Mutations in a minibinder against a DUF2116 family Zn-ribbon protein

The target is a DUF2116 family Zn-ribbon domain-containing protein from Bacteroidota, or possibly one domain of it: MEPKTCLHCSKELVGRADKKFCDNQCRNEYNNTQNGTSNNYIRKVNRIIKMNRNILAELTPKDKSIKVTQKELTKLGFSFEYFTNTYTTKAEKTYFFCYEYGYLDLGSNYFALVYNKSYFEEK

The starting design is a 68-residue minibinder: QPYTMAELDALLLAAALEMNGYEAERTGEAEVTVRPRRLTEAVIREVRRLNRHYVKREMRLIFRQQPQ

Predicted complex (target, then binder):
């Protein structure tokens, strides 16, 4: 019979076969740690994507596209690691979007910045 | 190979046209080919308006109706 240990503190457990924690304190602390860590990471990623969106919005007028360099984007704090979605055309050009603002790699370290007019519409 | 500024402007215009619902592609240094489902004067005027709106450079615009 293999001894069971508390998921939070690793002490040997005594009692029912399905027991997972020493007491309510250990269970609460375990749940709080797990939820807190996941929530912090989710908030961090959301903040980065929102910052990306704000950078694109500052540079992109709603009725036109502009051209920027990769250095201009990274100088402002833009992160290419995170985005909300992509759109790939029939010509296999892939636009990356941070919410309603997007970018397309043009080559030579240039990007076209675009705005999706339909983002807030049902379609 | 680095693109010239004229080529980058053509790529930008093609991207802007796609976001406005027009199939378009750079086909030369300062040249964009547009392929509407139906080629009309209204389409030509709108694409020329979009060129002036989004790109400072005047582009050579080639219009070719999409095949059936």
């Amino acid at each position: 019979m293999e001894p069971k240990t508390c998921l939070h503190c690793s002490k040997e457990l005594v009692g029912r076969a399905d027991k997972k924690f020493c007491d309510n304190q250990c269970r609460n602390e375990y749940n709080n740690t797990q939820n807190g860590t996941s929530n912090n990471y989710i908030r961090k990623v959301n903040r980065i994507i929102k910052m990306n969106r704000n950078i694109l919005a500052e540079l992109t007028p709603k009725d036109k596209s502009i051209k920027v360099t990769q250095k201009e984007l990274t100088k402002l704090g833009f992160s290419f690691e995170y985005f909300t979605n992509t759109y790939t055309t029939k010509a296999e050009k892939t636009y990356f979007f941070c919410y309603e603002y997007g970018y397309l790699d043009l080559g030579s370290n240039y990007f076209a910045l675009v705005y999706n007019k339909s983002y807030f519409e049902e379609k | 190979q680095p693109y010239t500024m004229a080529e980058l402007d053509a790529l930008l215009l093609a991207a802007a046209l796609e976001m406005n619902g027009y199939e378009a592609e750079r086909t030369g240094e300062a040249e964009v080919t547009v392929r509407p489902r139906r080629l009309t004067e209204a389409v030509i005027r709108e694409v020329r308006r979009l060129n002036r709106h989004y790109v400072k450079r005047e582009m050579r615009l080639i219009f070719r109706q999409q095949p059936q």

The site is a set of target strands and their adjoining loops, where nonpolar side chains lie among several lysines. Helix 1 of the binder lays L8, L11, L12, A15 and M19 against a surface that includes target I66, Y95, L106, Y110, A112 and V114. On helix 2, binder H53 and Y54 meet the target loop from D63 to S65.

Every structure and binding outcome here is computed, with no measurement behind it. Each mutant is made from, and compared with, the best design so far, called the incumbent. Mutations are always in the binder.

E18F replaces a helix 1 glutamate that rests against target T89 and hydrogen-bonds to target Y95. In silico, affinity declines relative to the incumbent. The mutant cannot be placed reliably on the target, but a phenyl ring has no way to keep the hydrogen bond, which may account for the loss.

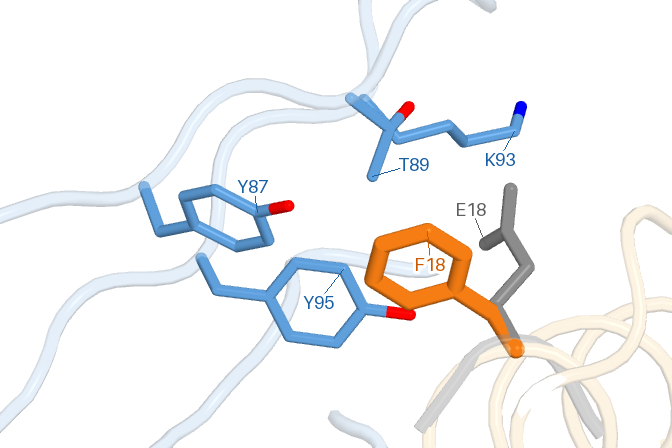
E18F beside target Y87, T89, K93 and Y95, with the old side chain gray, the new one orange and target residues blue. Only one of the repeated predictions is pictured each time, with dashes for its possible hydrogen bonds; the text goes by what most predictions agree on, which may be fewer bonds.

E18Y puts tyrosine at the same position, again in place of the glutamate touching target T89 and Y95. This binder is predicted to grip the target worse, and its placement is uncertain. A hydroxyl at the end of a bulky ring seems a poor substitute for the carboxylate.

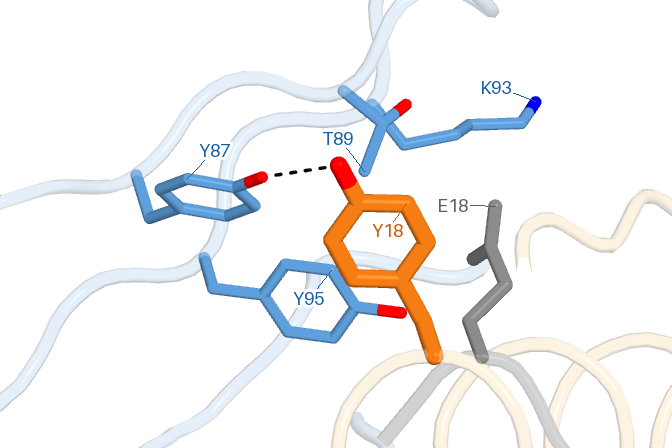
E18Y with target Y87, T89, K93 and Y95.

L8F and N20F come together on helix 1, where L8 lies against target K67, L106 and Y110, and N20 hydrogen-bonds to target K117. Relative to the incumbent, the pair makes the modelled interaction weaker. No dependable bound structure emerges. Crowding at position 8 and a lost hydrogen bond at position 20 are both plausible, and cannot be separated.

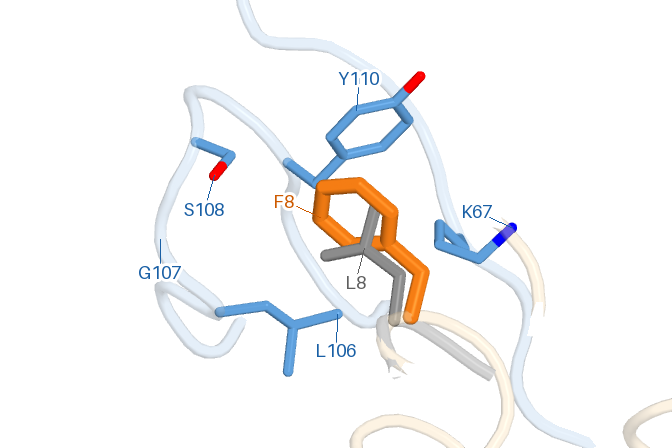
L8F, laid onto the earlier design's pose, with target K67, L106 and Y110.

E18Y is next paired with H53R. E18 contacts target T89 and Y95, while H53 leans on target D63 and K64 and hydrogen-bonds to the D63 backbone. Computed affinity falls below the incumbent's, and the binding geometry is unresolved. Since E18Y also loses alone, this says little about the arginine, except that it fails to rescue the tyrosine.

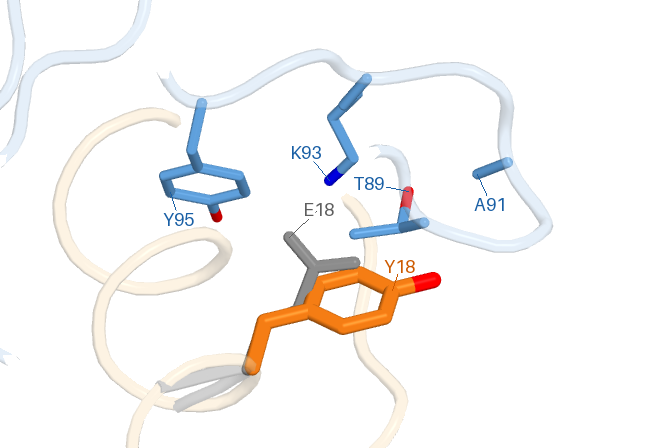
E18Y in the double mutant, laid onto the earlier design's pose, with target T89, A91, K93 and Y95.

D9E and N20L alter two polar contacts on helix 1: the salt bridge from D9 to target K67 and the hydrogen bond from N20 to target K117. The expected grip on the target is worse, and the new contacts cannot be assigned. Glutamate keeps the charge but lengthens the reach, and a leucine side chain cannot hydrogen-bond, so either could be responsible.

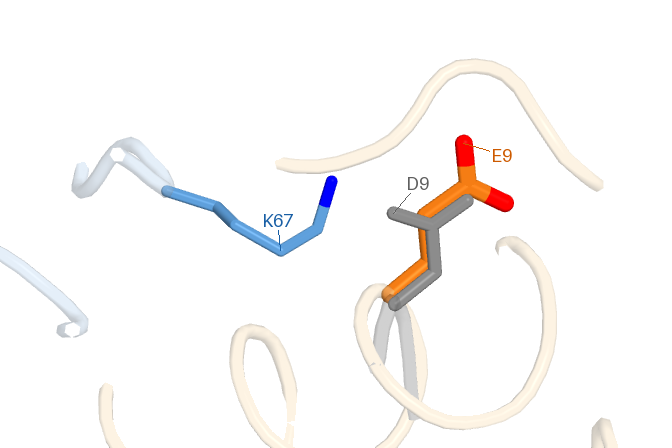
D9E, laid onto the earlier design's pose, with target K67.

L12M changes a helix 1 leucine that nestles against target S65, I66 and A112. The mutation makes the predicted interaction weaker than the incumbent's, with no trustworthy pose. Methionine is also nonpolar, which suggests that leucine's compact, branched shape matters here.

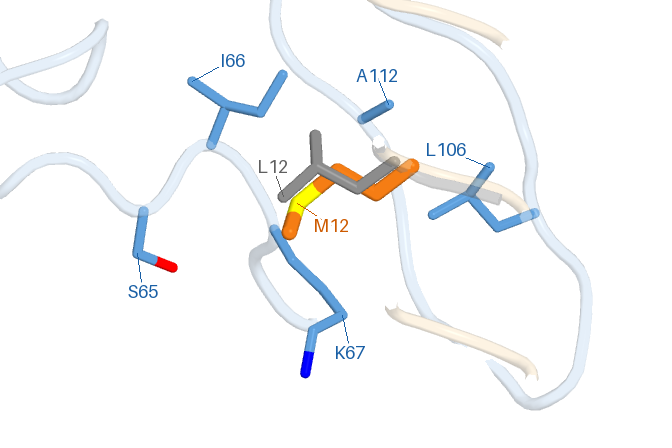
L12M among target S65, I66, K67, L106 and A112.

Y3H lies in the loop before helix 1, where the tyrosine touches target L106 and G107 and its backbone hydrogen-bonds to target S108. In silico, affinity improves over the incumbent, and Y3H is carried forward. Histidine keeps the G107 and S108 contacts and trades packing against L106 for a hydrogen bond to its backbone. Elsewhere, binder E18 now packs against target Y95, and the backbone of binder A24 bonds to target K93. The added hydrogen bonds are a likely source of the gain.

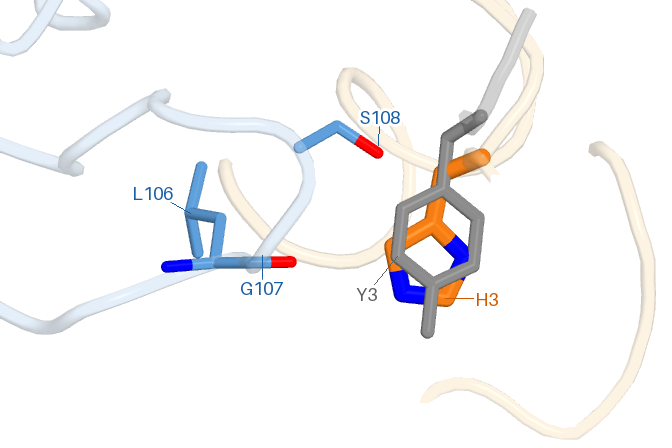
Y3H next to target L106, G107 and S108.

A15G removes the helix 1 methyl group that sits against target Y95. This binder is predicted to hold the target far worse, and it finds no well-defined position. Glycine both gives up that packing and tends to destabilize helices, so a small deletion may be costly in two ways.

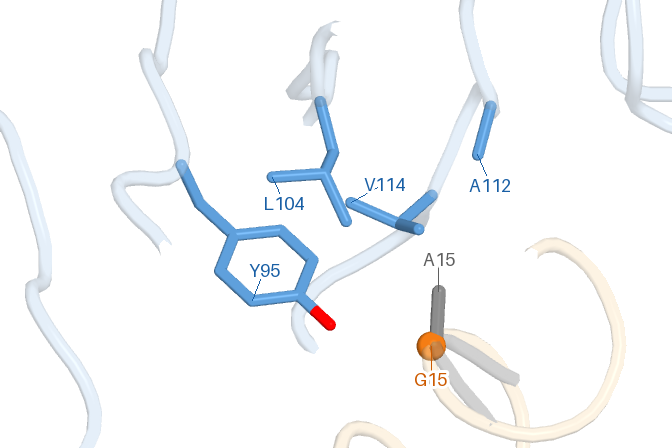
A15G, laid onto the earlier design's pose, with target Y95, L104, A112 and V114.

M5L replaces a helix 1 methionine that lies on target Y110 in the incumbent. The computed interaction becomes weaker. Leucine loses Y110 and only grazes target K67, although binder E18 gains contact with target T89. Methionine's longer chain probably reaches the aromatic ring more easily.

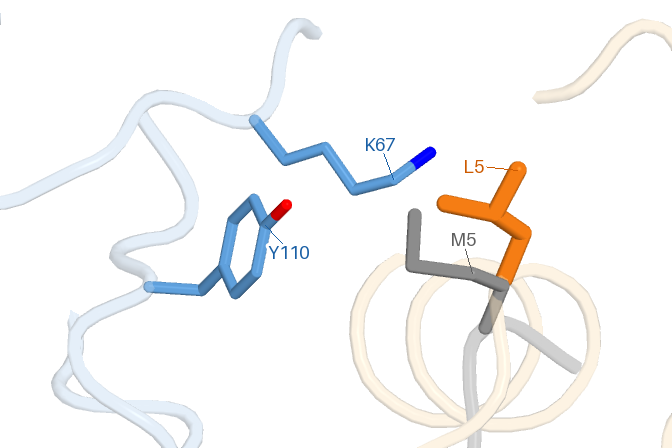
M5L with target K67 and Y110.

L12Y puts an aromatic ring where leucine meets target I66 and A112. Predicted affinity drops far below the incumbent's, and the complex cannot be modelled with confidence. Taken with L12M, this points to a spot that is particular about side-chain shape.

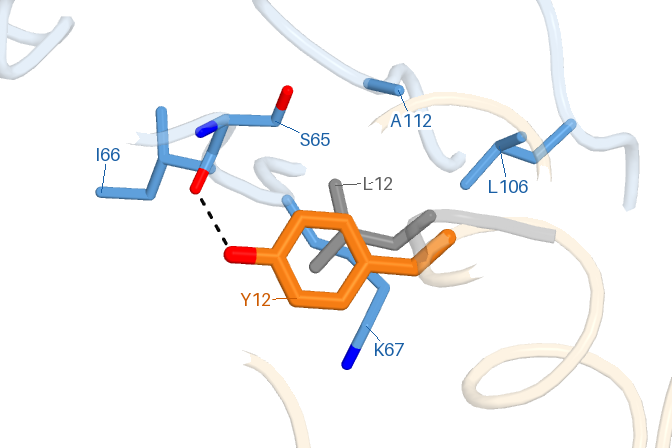
L12Y among target S65, I66, K67, L106 and A112.

E18K reverses the charge of a glutamate that, in the incumbent, forms a salt bridge with target K93 and both packs against and hydrogen-bonds to target Y95. The modelled grip is far worse. No reliable pose shows where the lysine goes, but it would presumably turn the attraction to K93 into repulsion.

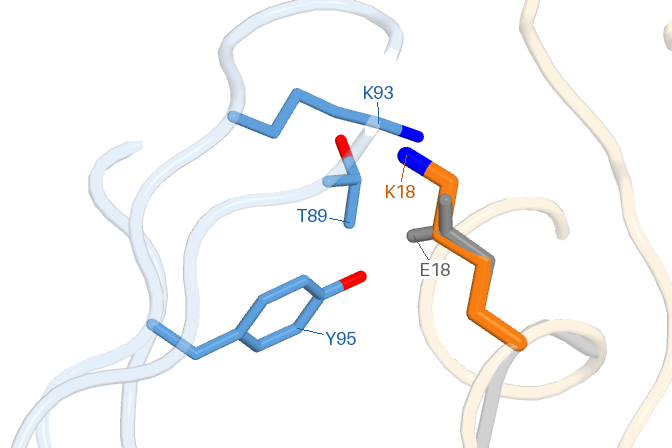
E18K, laid onto the earlier design's pose, with target T89, K93 and Y95.

H3R and E25V are made together. H3 hydrogen-bonds to the target L106 backbone and to S108, and touches G107; E25, on strand 1, only brushes target A91. The pair makes the predicted interaction stronger, and this mutant becomes the incumbent. R3 retains both hydrogen bonds without the G107 packing, while V25 lightly touches target A91 and K93. These contacts do not explain the gain, and neither mutation can be credited alone.

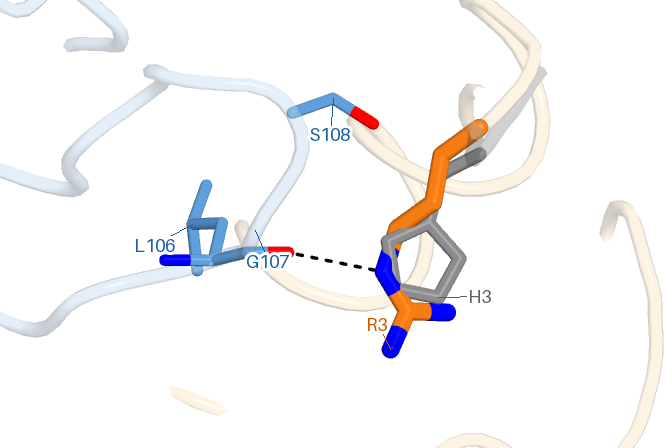
H3R next to target L106, G107 and S108.

E18N substitutes a shorter, neutral amide for the glutamate that engages target K93 and Y95. In silico, affinity declines from the incumbent's. The binder adopts a different pose, in which N18 just skims target S65. Polarity alone appears insufficient, and glutamate's charge and length may help set the binder's orientation.

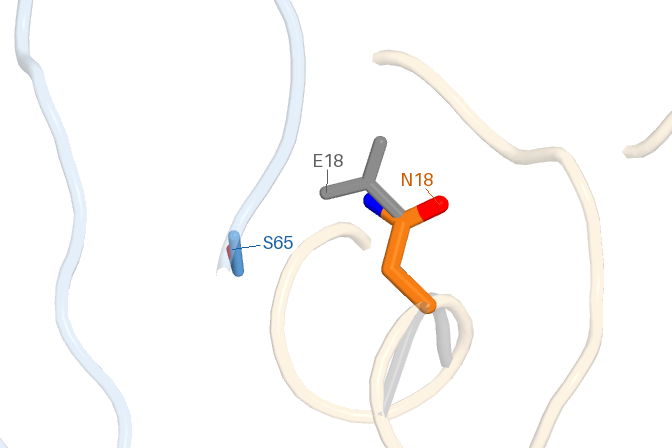
E18N near target S65, with the old binder laid onto the new pose.

E18L and E23K remove two acidic side chains: E18, the partner of target K93 and Y95, and E23, a loop residue in marginal contact with target K90. This binder is expected to grip far worse, and its position is unclear. Losing the E18 contacts and adding positive charge near target lysines could both contribute.

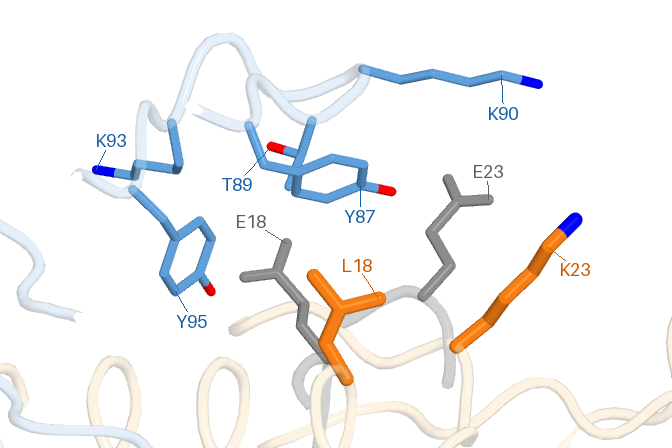
E18L and E23K with target Y87, T89, K90, K93 and Y95.

A16V enlarges a helix 1 alanine that scarcely reaches target S65. Relative to the incumbent, the modelled interaction is weaker. Valine makes no consistent target contact, so the interface offers little explanation, though its lower helix propensity may play a part.

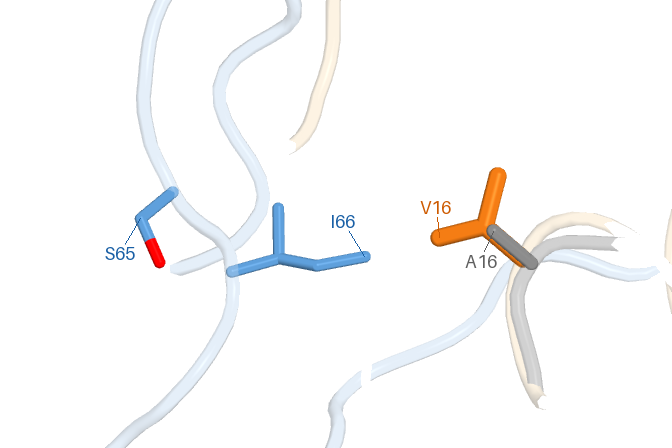
A16V with target S65 and I66.

L12R and A15R place two arginines on helix 1, where L12 contacts target S65, I66, K67 and A112, and A15 contacts target Y95. Computed affinity falls steeply, and no credible bound arrangement is found. Long, charged side chains probably suit this largely nonpolar surface poorly, but the share of each is unknown.

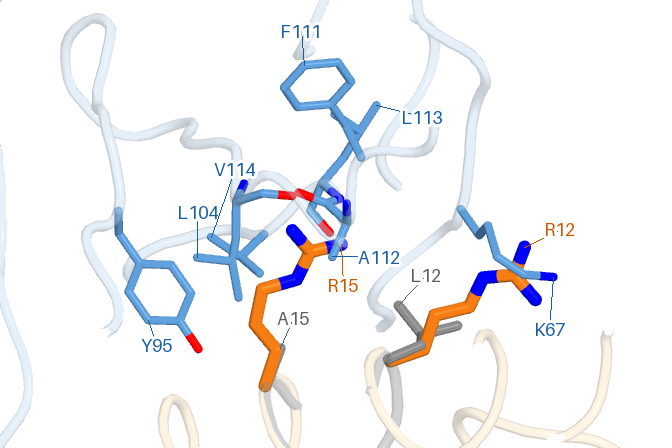
L12R and A15R, laid onto the earlier design's pose, with target K67, Y95, L104, A112 and V114.

Y54N shrinks a helix 2 tyrosine that lies along target D63, K64 and S65 and hydrogen-bonds to the D63 backbone. This binder is predicted to grip the target far better, and it becomes the incumbent. N54 rests against target K64 and hydrogen-bonds to the S65 backbone. Its binder neighbor H53 gains a hydrogen bond to target D63 and another, through its own backbone, to target K64. The smaller side chain seems to let both residues settle against the loop.

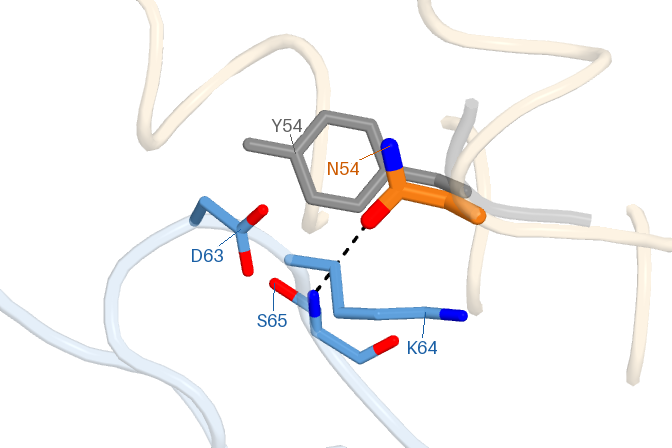
Y54N beside target D63, K64 and S65.

L12W puts tryptophan in place of the leucine touching target S65, I66, K67 and A112. It makes the predicted interaction weaker than the incumbent's. W12 keeps the first three contacts and adds a hydrogen bond to the S65 backbone, but loses A112. Binder L8 also parts from target K67, and binder H53 loses its backbone bond to target K64. The large ring apparently disturbs more than its new bond repays.

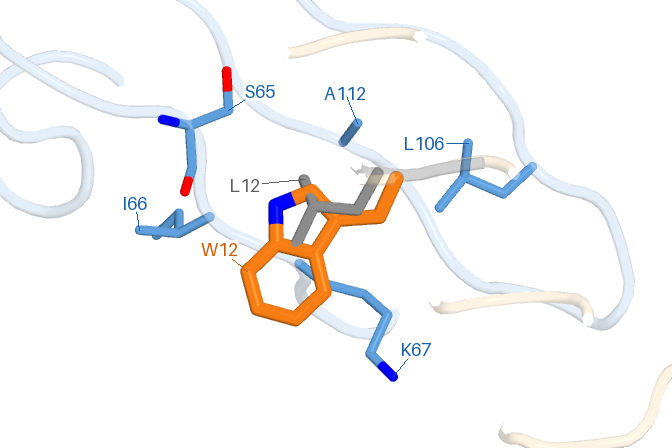
L12W among target S65, I66, K67, L106 and A112.

The best design overall carries Y3R (by way of histidine), E25V and Y54N. It has a confidently modelled interface and is predicted to bind far better than the start: QPRTMAELDALLLAAALEMNGYEAVRTGEAEVTVRPRRLTEAVIREVRRLNRHNVKREMRLIFRQQPQ

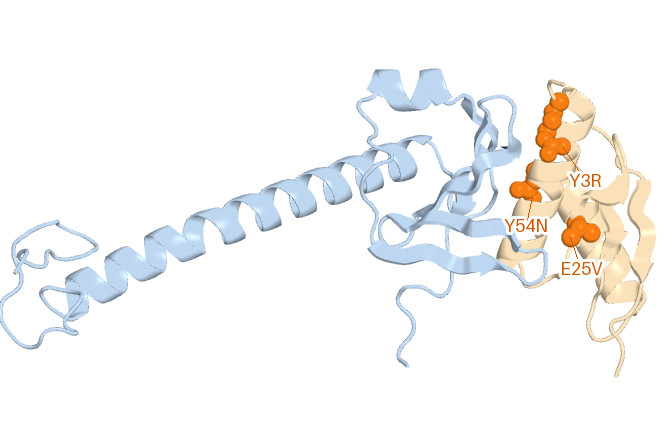
The final complex, target pale blue and binder pale orange, with side chains that differ from the start as orange spheres.

The predictions favor a binder whose helix 1 presents a closely fitted nonpolar face to the target strands. Binder M5, L8 and L11 cover target L106 and Y110, binder L12 meets target I66 and A112, and binder A15 and M19 sit on target Y95. Leucine beats every alternative tried at position 12, as alanine does at 15 and 16, and methionine beats leucine at 5.

Around that face, they favor acidic and polar partners for the target's lysines. The clearest case is glutamate at binder position 18, facing target K93 and Y95. Binder D9 and N20, facing target K67 and K117, also look worth keeping, though they are changed only in double mutants.

At the edges, the preference is for hydrogen bonds to the target backbone: a small amide at binder position 54, beside H53, and a donor such as histidine or arginine at position 3, with arginine tested only alongside V25. The changes to avoid, on these predictions, are extra bulk or charge in the nonpolar face, glycine at position 15, and loss of the carboxylate at position 18.